# A nanobody interface on ribosomal protein bS16

The target was bS16 from Planctomycetota, a protein of the small ribosomal subunit.

Target sequence: MVRIRLQRQGRRNAPFYRLNAIDQRTRRDGRVIEALGWFNPLEKDAEKQLSLNGERIQYWLSVGAQPTETVRDMLGRAELLPAKMKEQWEADRKHARDVVEQKKAAAEAEAAAAAAGEGEKAQG

Starting nanobody: DVQLVESGGGLVQPGGSLRLSCAASGDVLFINSVGWYRQAPGKQRELVATIRNDGGTEYADSVKGRFTISRDNAKNTVYLQMNSLRPEDTAVYYCNAEFLFGGLYKDEYWGQGTLVTVSS

In silico complex, binder last:
Amino acid sequence: MVRIRLQRQGRRNAPFYRLNAIDQRTRRDGRVIEALGWFNPLEKDAEKQLSLNGERIQYWLSVGAQPTETVRDMLGRAELLPAKMKEQWEADRKHARDVVEQKKAAAEAEAAAAAAGEGEKAQG
Amino acid sequence: DVQLVESGGGLVQPGGSLRLSCAASGDVLFINSVGWYRQAPGKQRELVATIRNDGGTEYADSVKGRFTISRDNAKNTVYLQMNSLRPEDTAVYYCNAEFLFGGLYKDEYWGQGTLVTVSS
């Protein structure tokens, strides 16, 4: 089974990540098959923050490699997901945003109800 | 996507202290900076403090010397230590995360807010 994942490098407060295709025939860490890019979260210039080998990433996805959830988000934003995977990624994101908005609306309604109850007490 | 959860708000007397926490989850690797904003009743939301990924900080003039923003990367949590609190610090405090993705995508995320009340 081939996975595509970020592997952390660098020091505790200076992280750097490499995007790798890995062989997970053993379940412990797996063997790096191919380097597919890197991500430097500390880079101030956003255009220099990320490097992706799109052609090799798309190849591995086409032969069934499975990205981690974080990698899927990266690749979706970079427009590198195949159509079926992109559709599922977009649906999952919409659902997650809807759940957050529902919880926010419920919390605001509860706070408004509490405020209304407090105003009612002041009138009485 | 990123979720932010604030905590640590409450009622405190003038001159007191509070520490607010903003716990981040989700795609936290792509957060470039975290900030605290506050909104008092009937007023516009204003910036209080920010901390970037490189550790750089910025403060509103009204809070310099009294508030300190810090980060614990192991916990994906940003703190706002608020000392020498005044009644005018009373507000809902919001955590904000700015997301930059290698020049491909820019967005921001907000928490639900935590209420801080400073009164005798």
């Amino acid at each position: 089974m081939v996975r595509i994942r970020l592997q952390r490098q660098g020091r505790r407060n200076a992280p750097f990540y490499r995007l790798n295709a890995i062989d997970q025939r053993t379940r412990r860490d797996g063997r790096v098959i191919e380097a597919l890019g890197w991500f430097n979260p500390l880079e101030k210039d956003a255009e220099k923050q990320l490097s992706l080998n799109g052609e090799r990433i798309q190849y591995w996805l086409s032969v069934g490699a499975q990205p981690t959830e974080t990698v899927r988000d990266m690749l979706g934003r970079a427009e590198l997901l195949p159509a079926k995977m992109k559709e599922q990624w977009e649906a999952d994101r919409k659902h997650a945003r809807d759940v957050v908005e529902q919880k926010k609306a419920a919390a605001e309604a509860e706070a408004a109800a509490a405020a209304a109850g407090e105003g009612e007490k002041a009138q009485g | 996507d990123v979720q932010l959860v604030e905590s640590g708000g409450g009622l405190v007397q003038p001159g007191g202290s509070l520490r607010l926490s903003c716990a981040a989850s989700g795609d936290v690797l792509f957060i470039n900076s975290v900030g605290w904003y506050r909104q008092a009743p009937g007023k516009q939301r204003e910036l209080v403090a920010t901390i970037r990924n490189d550790g750089g900080t910025e403060y509103a003039d009204s809070v310099k010397g009294r508030f300190t923003i810090s980060r614990d990367n192991a916990k994906n949590t940003v703190y706002l230590q608020m000392n020498s609190l005044r009644p005018e610090d009373t507000a809902v405090y919001y955590c904000n995360a700015e997301f930059l993705f290698g020049g491909l995508y820019k967005d921001e995320y907000w928490g639900q807010g935590t209420l801080v009340t400073v009164s005798s």

The site on the target combined a hydrophobic patch (Y17, F39, L50, M74), a largely polar loop running from P41 to Q49, and a charged helical surface around R77. At the start, the binder's L29, F30 and F101 covered the patch, while its N53, D54 and G102 met the loop. Binder D1 and D27 formed salt bridges with target R77, and binder F99 and Y105 lay against that same arginine.

Nothing was measured experimentally; all structures and binding effects are computational predictions. Numbering is sequential along each chain and follows no antibody scheme. Mutations are always in the binder, and each variant was compared with the reference, the best design at that point.

## CDR1 and the target's strands

Predicted binding to the target improved after L29I. Leucine had touched only target Y17, whereas isoleucine reached F39 as well, so its branching near the backbone may have suited this aromatic pair. Elsewhere, binder N53 gained contact with target L42, and contacts with target R97 and K104 dropped away. This variant became the reference.

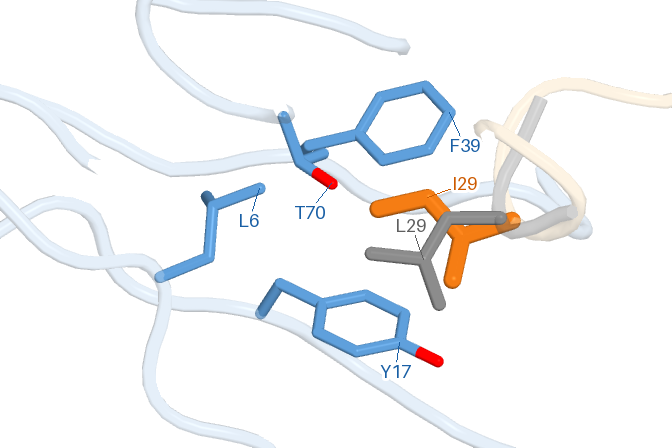
L29I beside target Y17 and F39, with the old side chain in gray, the new one in orange and target residues in blue. Each close-up shows one of several predicted models, with close polar atoms joined by dashes; the text follows the consensus of the predictions, so the two can differ.

## The CDRs along the polar loop and patch

L100R appeared beneficial to binding in the model. The CDR3 leucine had made no steady contact, but arginine hydrogen-bonded to the backbone of target E43 and K44, and binder G103 gained a backbone bond with target A46. A long hydrogen-bond donor plausibly suited the loop's exposed carbonyls. The mutation was carried forward.

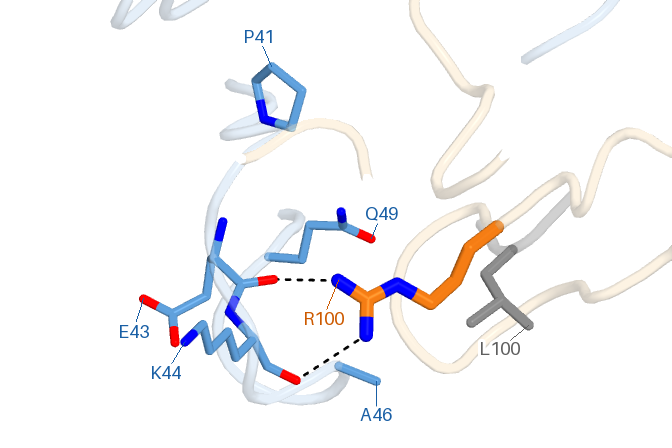
L100R with target E43, K44, A46 and Q49.

Given I29L + L104I + K106E, the model expected diminished binding. The restored leucine still touched target Y17 and F39, position 104 kept target A78 but lost L50, and position 106 had no steady contact either way. Undoing the earlier gain at 29 may have contributed, though the effects could not be separated. The reference stood.

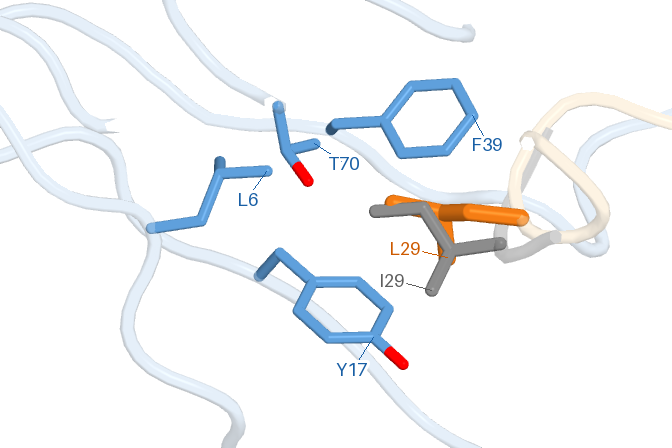
I29L with target Y17 and F39.

G103I was predicted to be binding-neutral. Glycine's backbone bond with target A46 gave way to packing against target A46 and E47, and binder R100 lost its bond to target E43. The added packing perhaps just offset the lost hydrogen bonds. The mutation was not kept.

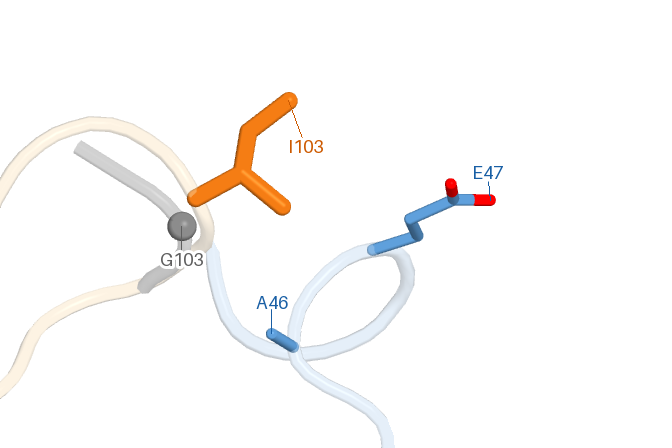
G103I with target A46 and E47.

## The surface around target L50 and M74

For F101L, the model expected binding to rise. Phenylalanine had spread over target L50, M74, R77 and A78, while leucine touched only M74 and R77. Next door, however, binder R100 gained packing against target A46 and a hydrogen bond to target Q49. The smaller hydrophobic residue may have let CDR3 settle better against the loop. L101 entered the reference.

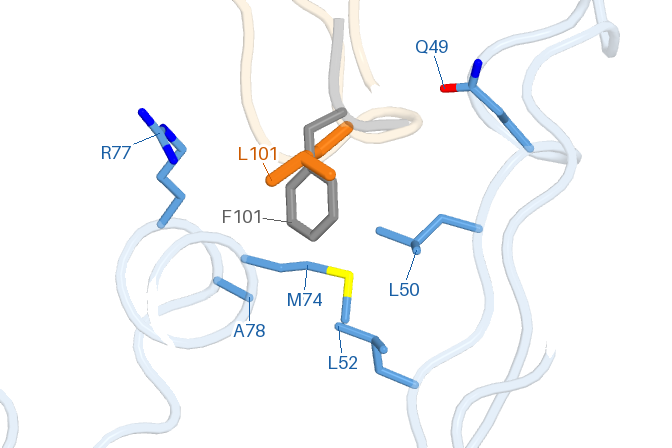
F101L with target L50, M74, R77 and A78.

The computed binding call for F30L + F99Y + L101A was a large loss. L30 retained target F39, T70 and M74, and Y99 added a hydrogen bond to target R77. Alanine, though, gave up target M74 and R77 and only grazed L50. The binder also lost D27's salt bridge, I29's contact with target F39 and R100's bond to target Q49. An underfilled position 101 was a plausible cause, but it was not isolated. All three mutations were dropped.

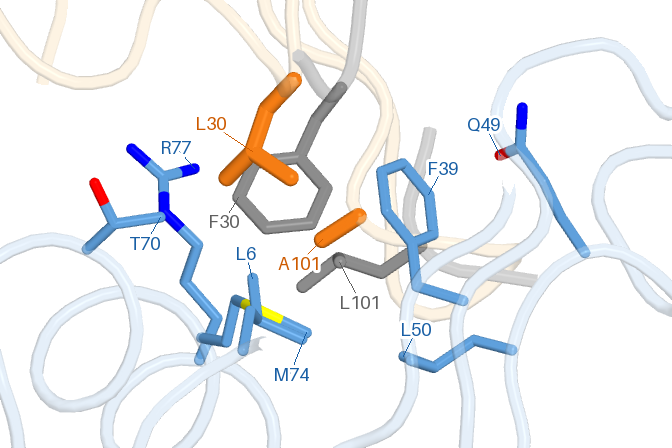
F30L and L101A with target F39, L50, T70, M74 and R77.

Predicted binding was reduced after L101W. Tryptophan added target F39, L50, L52 and A78 to leucine's contacts, but binder R100 lost its hold on target A46 and Q49. Together with the phenylalanine result, this suggested that a bulky ring could cover more surface yet seat CDR3 less well. Leucine stayed.

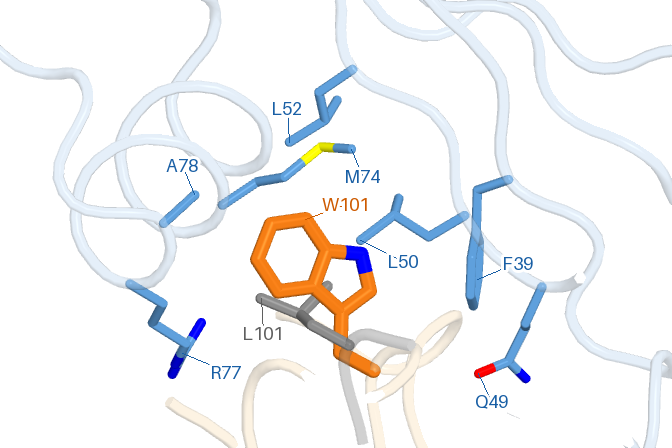
L101W with target F39, L50, L52, M74, R77 and A78.

G102M appeared strongly detrimental to modelled binding. Glycine's backbone had hydrogen-bonded to target Q49, and methionine lay against target L50 instead. Binder R100 lost its bonds to target E43 and K44, and binder D27 lost its salt bridge. A side chain here probably displaced the neighboring part of CDR3, and glycine was retained.

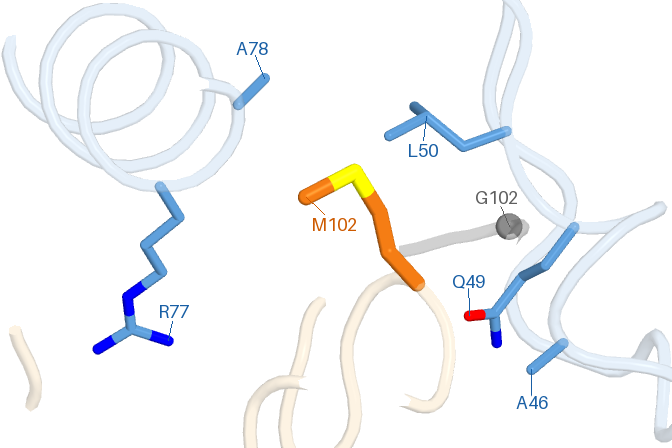
G102M with target A46, Q49 and L50.

Given L104Y, the model expected essentially unaltered binding. Tyrosine kept leucine's contact with target L50 and extended to L52 and A78. Meanwhile, binder R52 came close to the like-charged target K44, and binder N53 left target L42, which may have cancelled any benefit. The reference was unchanged.

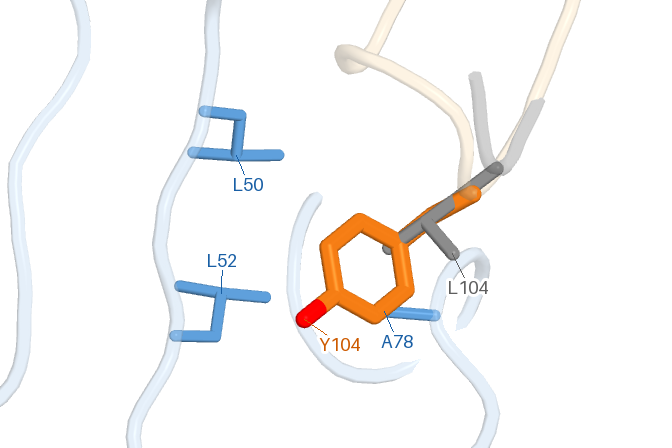
L104Y with target L50, L52 and A78.

## The helical surface at target R77

Y105Q was computed to be binding-neutral and was not adopted. Tyrosine's packing against target R77 became a glutamine hydrogen bond, and binder D107 replaced D27 as a salt-bridge partner of that arginine. Binder R100 also lost target A46 and Q49. Target R77 seemed to accept more than one arrangement of partners.

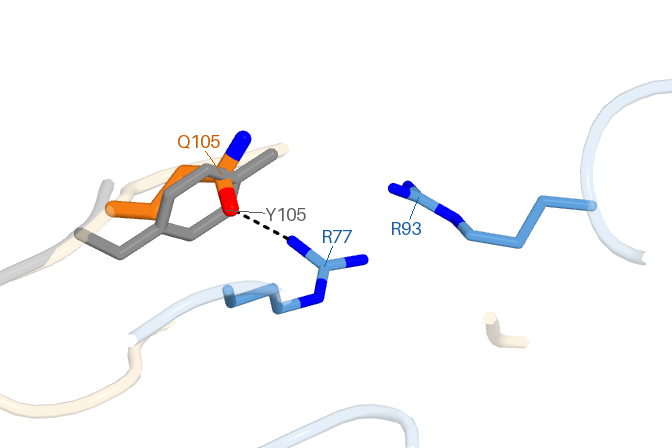
Y105Q with target R77 and R93.

For Y109R, the model expected binding to fall. Tyrosine had hydrogen-bonded to target R77, whereas arginine placed a positive charge beside it. Binder D27 and F99 lost their contacts with that target residue, although binder Y105 gained a hydrogen bond to it. Charge repulsion was the likely explanation, and Y109 remained.

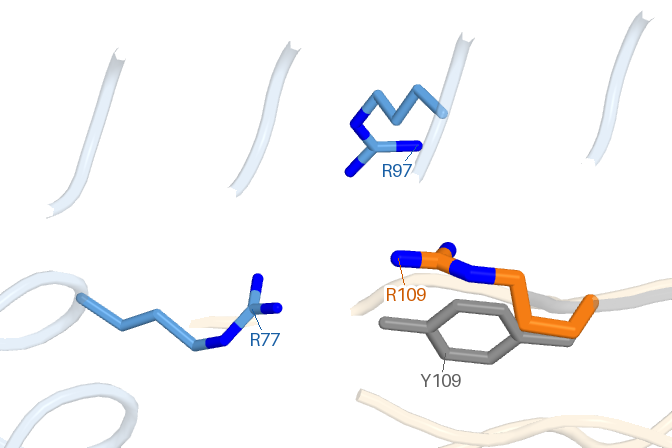
Y109R with target R77 and R97, the old binder laid onto the new pose.

## CDR2 and CDR3 beside the polar loop

The computed binding call for D54Y + G103D + L104I was a gain. In CDR2, a salt bridge with target K44 became tyrosine packing against that lysine. D103 kept the backbone bond with target A46 and added packing against target A46 and E47, despite sharing the latter's negative charge. I104 held target L50 and added A78. Broader packing may have outweighed the poorer charge pairing, but no single mutation could be credited. All three joined the reference.

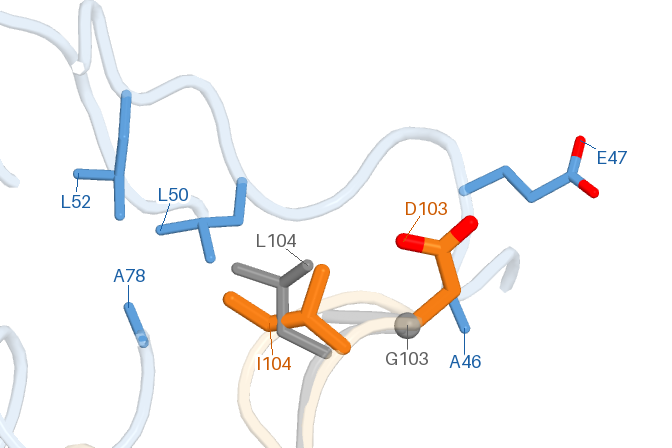
G103D and L104I with target A46, E47, L50 and A78.

## The hydrophobic patch and its edges

Predicted binding was sharply reduced after F30R + L101A + Y105R. The original residues had together covered target F39, T70, M74 and R77. The model could not place this variant reliably, so there were no new contacts to interpret. Removing hydrophobic surface while adding positive charge near the patch and target R77 was probably unfavorable. The variant was discarded.

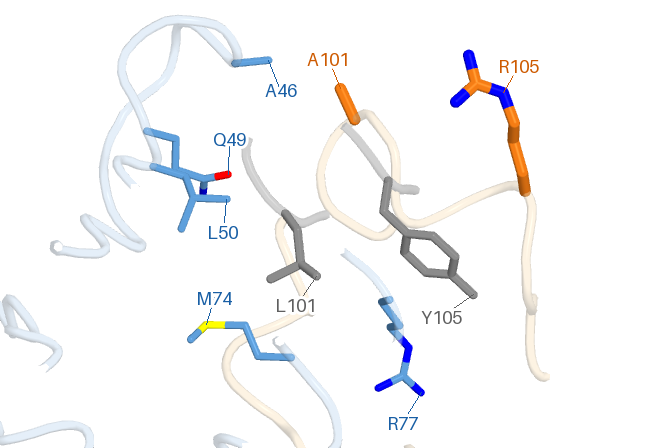
L101A and Y105R with target L50, M74 and R77, the variant laid onto the earlier design's pose.

I29T appeared detrimental to modelled binding. Threonine kept target Y17 but lost F39, while binder F30 picked up target L6. Threonine branches like isoleucine but is smaller and polar, which suggested that branching alone was insufficient. Isoleucine was kept.

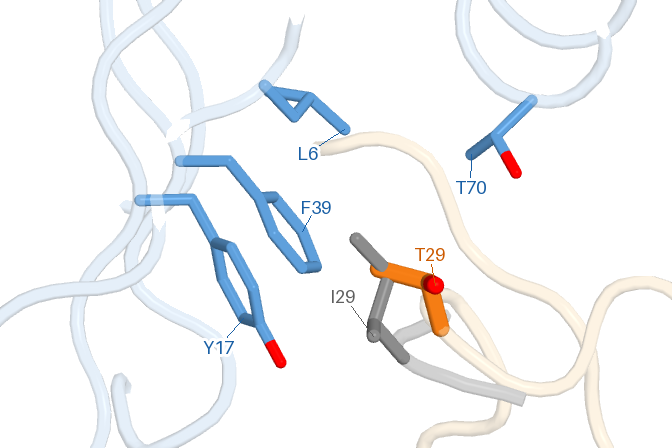
I29T with target L6, Y17 and F39.

Given G102M on the updated reference, the model again expected greatly diminished binding. Methionine traded the backbone bond to target Q49 for contact with target E47 and L50, and binder R100 lost target E43, K44 and A46. New hydrogen bonds from binder N32 and N53 to the loop apparently did not compensate. The reference stood.

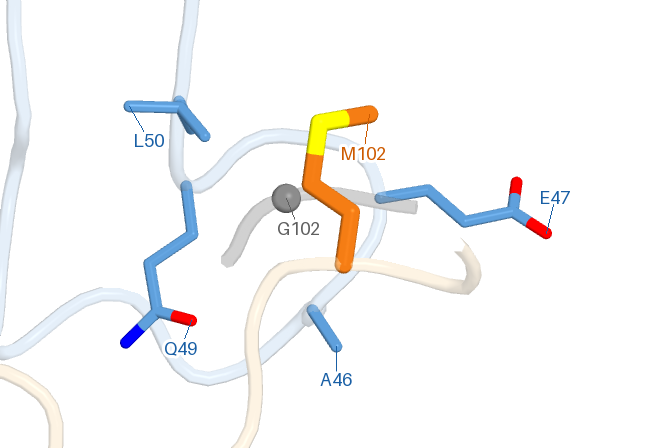
G102M with target E47, Q49 and L50.

G102V was a large predicted loss for binding. Valine lost the bond to target Q49 and scarcely reached L50. Binder R100 again let go of target E43 and K44, and binder D27 lost its salt bridge. With both flexible and branched side chains failing, the position probably depended on glycine's small size or backbone freedom. Glycine stayed.

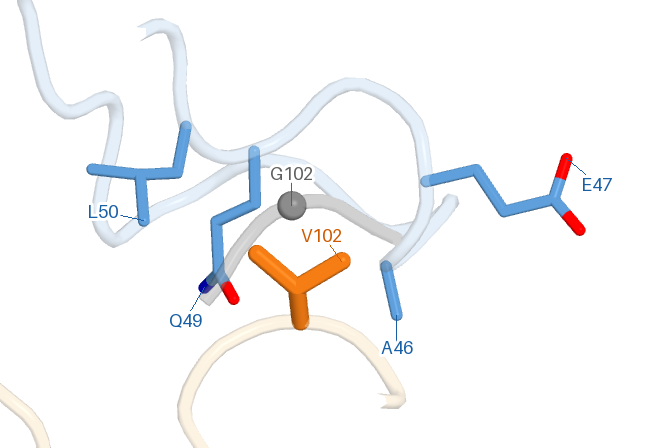
G102V with target A46, Q49 and L50.

For L101N, the model expected binding to fall steeply. Leucine had rested against target M74 and R77, but the variant gave no dependable bound structure to compare. Asparagine is close to leucine in size, so its polarity was the likelier problem on this hydrophobic surface. It was not carried forward.

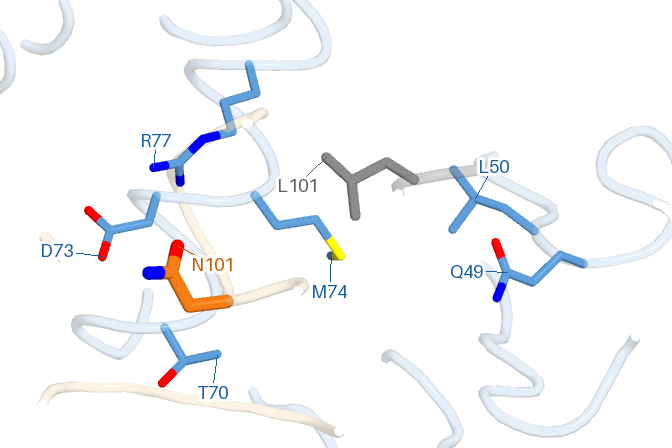
L101N with target L50, M74 and R77, the variant laid onto the earlier design's pose.

The computed binding call for I29W was a large loss. Tryptophan kept target Y17 and reached L6 and T70, but lost F39. The ring was probably too large for the space that isoleucine filled, and the reference was retained.

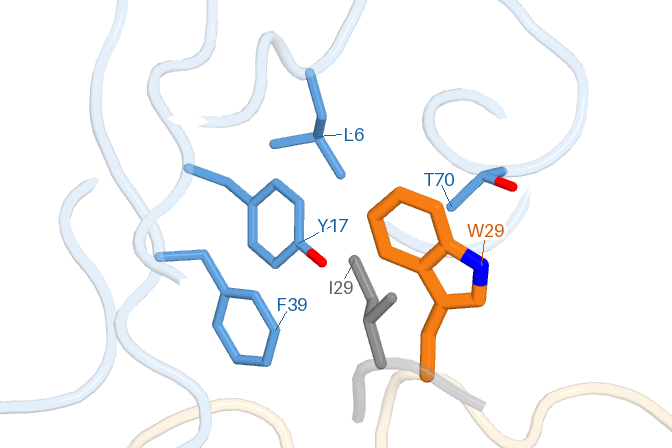
I29W with target L6, Y17, F39 and T70.

## The whole interface

The best design carried L29I + D54Y + L100R + F101L + G103D + L104I. It was predicted to bind far better than the starting nanobody, and its interface was modelled with confidence.

Final sequence: DVQLVESGGGLVQPGGSLRLSCAASGDVIFINSVGWYRQAPGKQRELVATIRNYGGTEYADSVKGRFTISRDNAKNTVYLQMNSLRPEDTAVYYCNAEFRLGDIYKDEYWGQGTLVTVSS

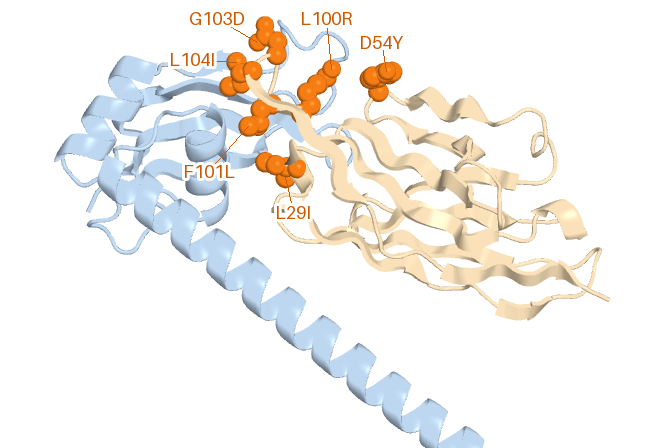
The final complex, with the target in pale blue, the binder in pale orange and side chains that differ from the start as orange spheres.

On the hydrophobic patch, the predictions favored medium-sized aliphatic residues: isoleucine at binder position 29 against target Y17 and F39, and leucine at 101 against target M74 and R77. Both tryptophan and polar replacements fared worse at these positions. Binder F30 also covered the patch, though it was never changed alone.

Along the polar loop, the predictions favored arginine at binder position 100 to bond with the target backbone, and glycine at 102. Positions 103 and 104 were more tolerant, and binder Y54, D103 and I104 were supported only as a set. Around target R77, the favored binder offered acidic, aromatic or hydrogen-bonding groups. The changes to avoid were positive charge beside that arginine, a bulky side chain at 102, and excess size or polarity at 29 and 101.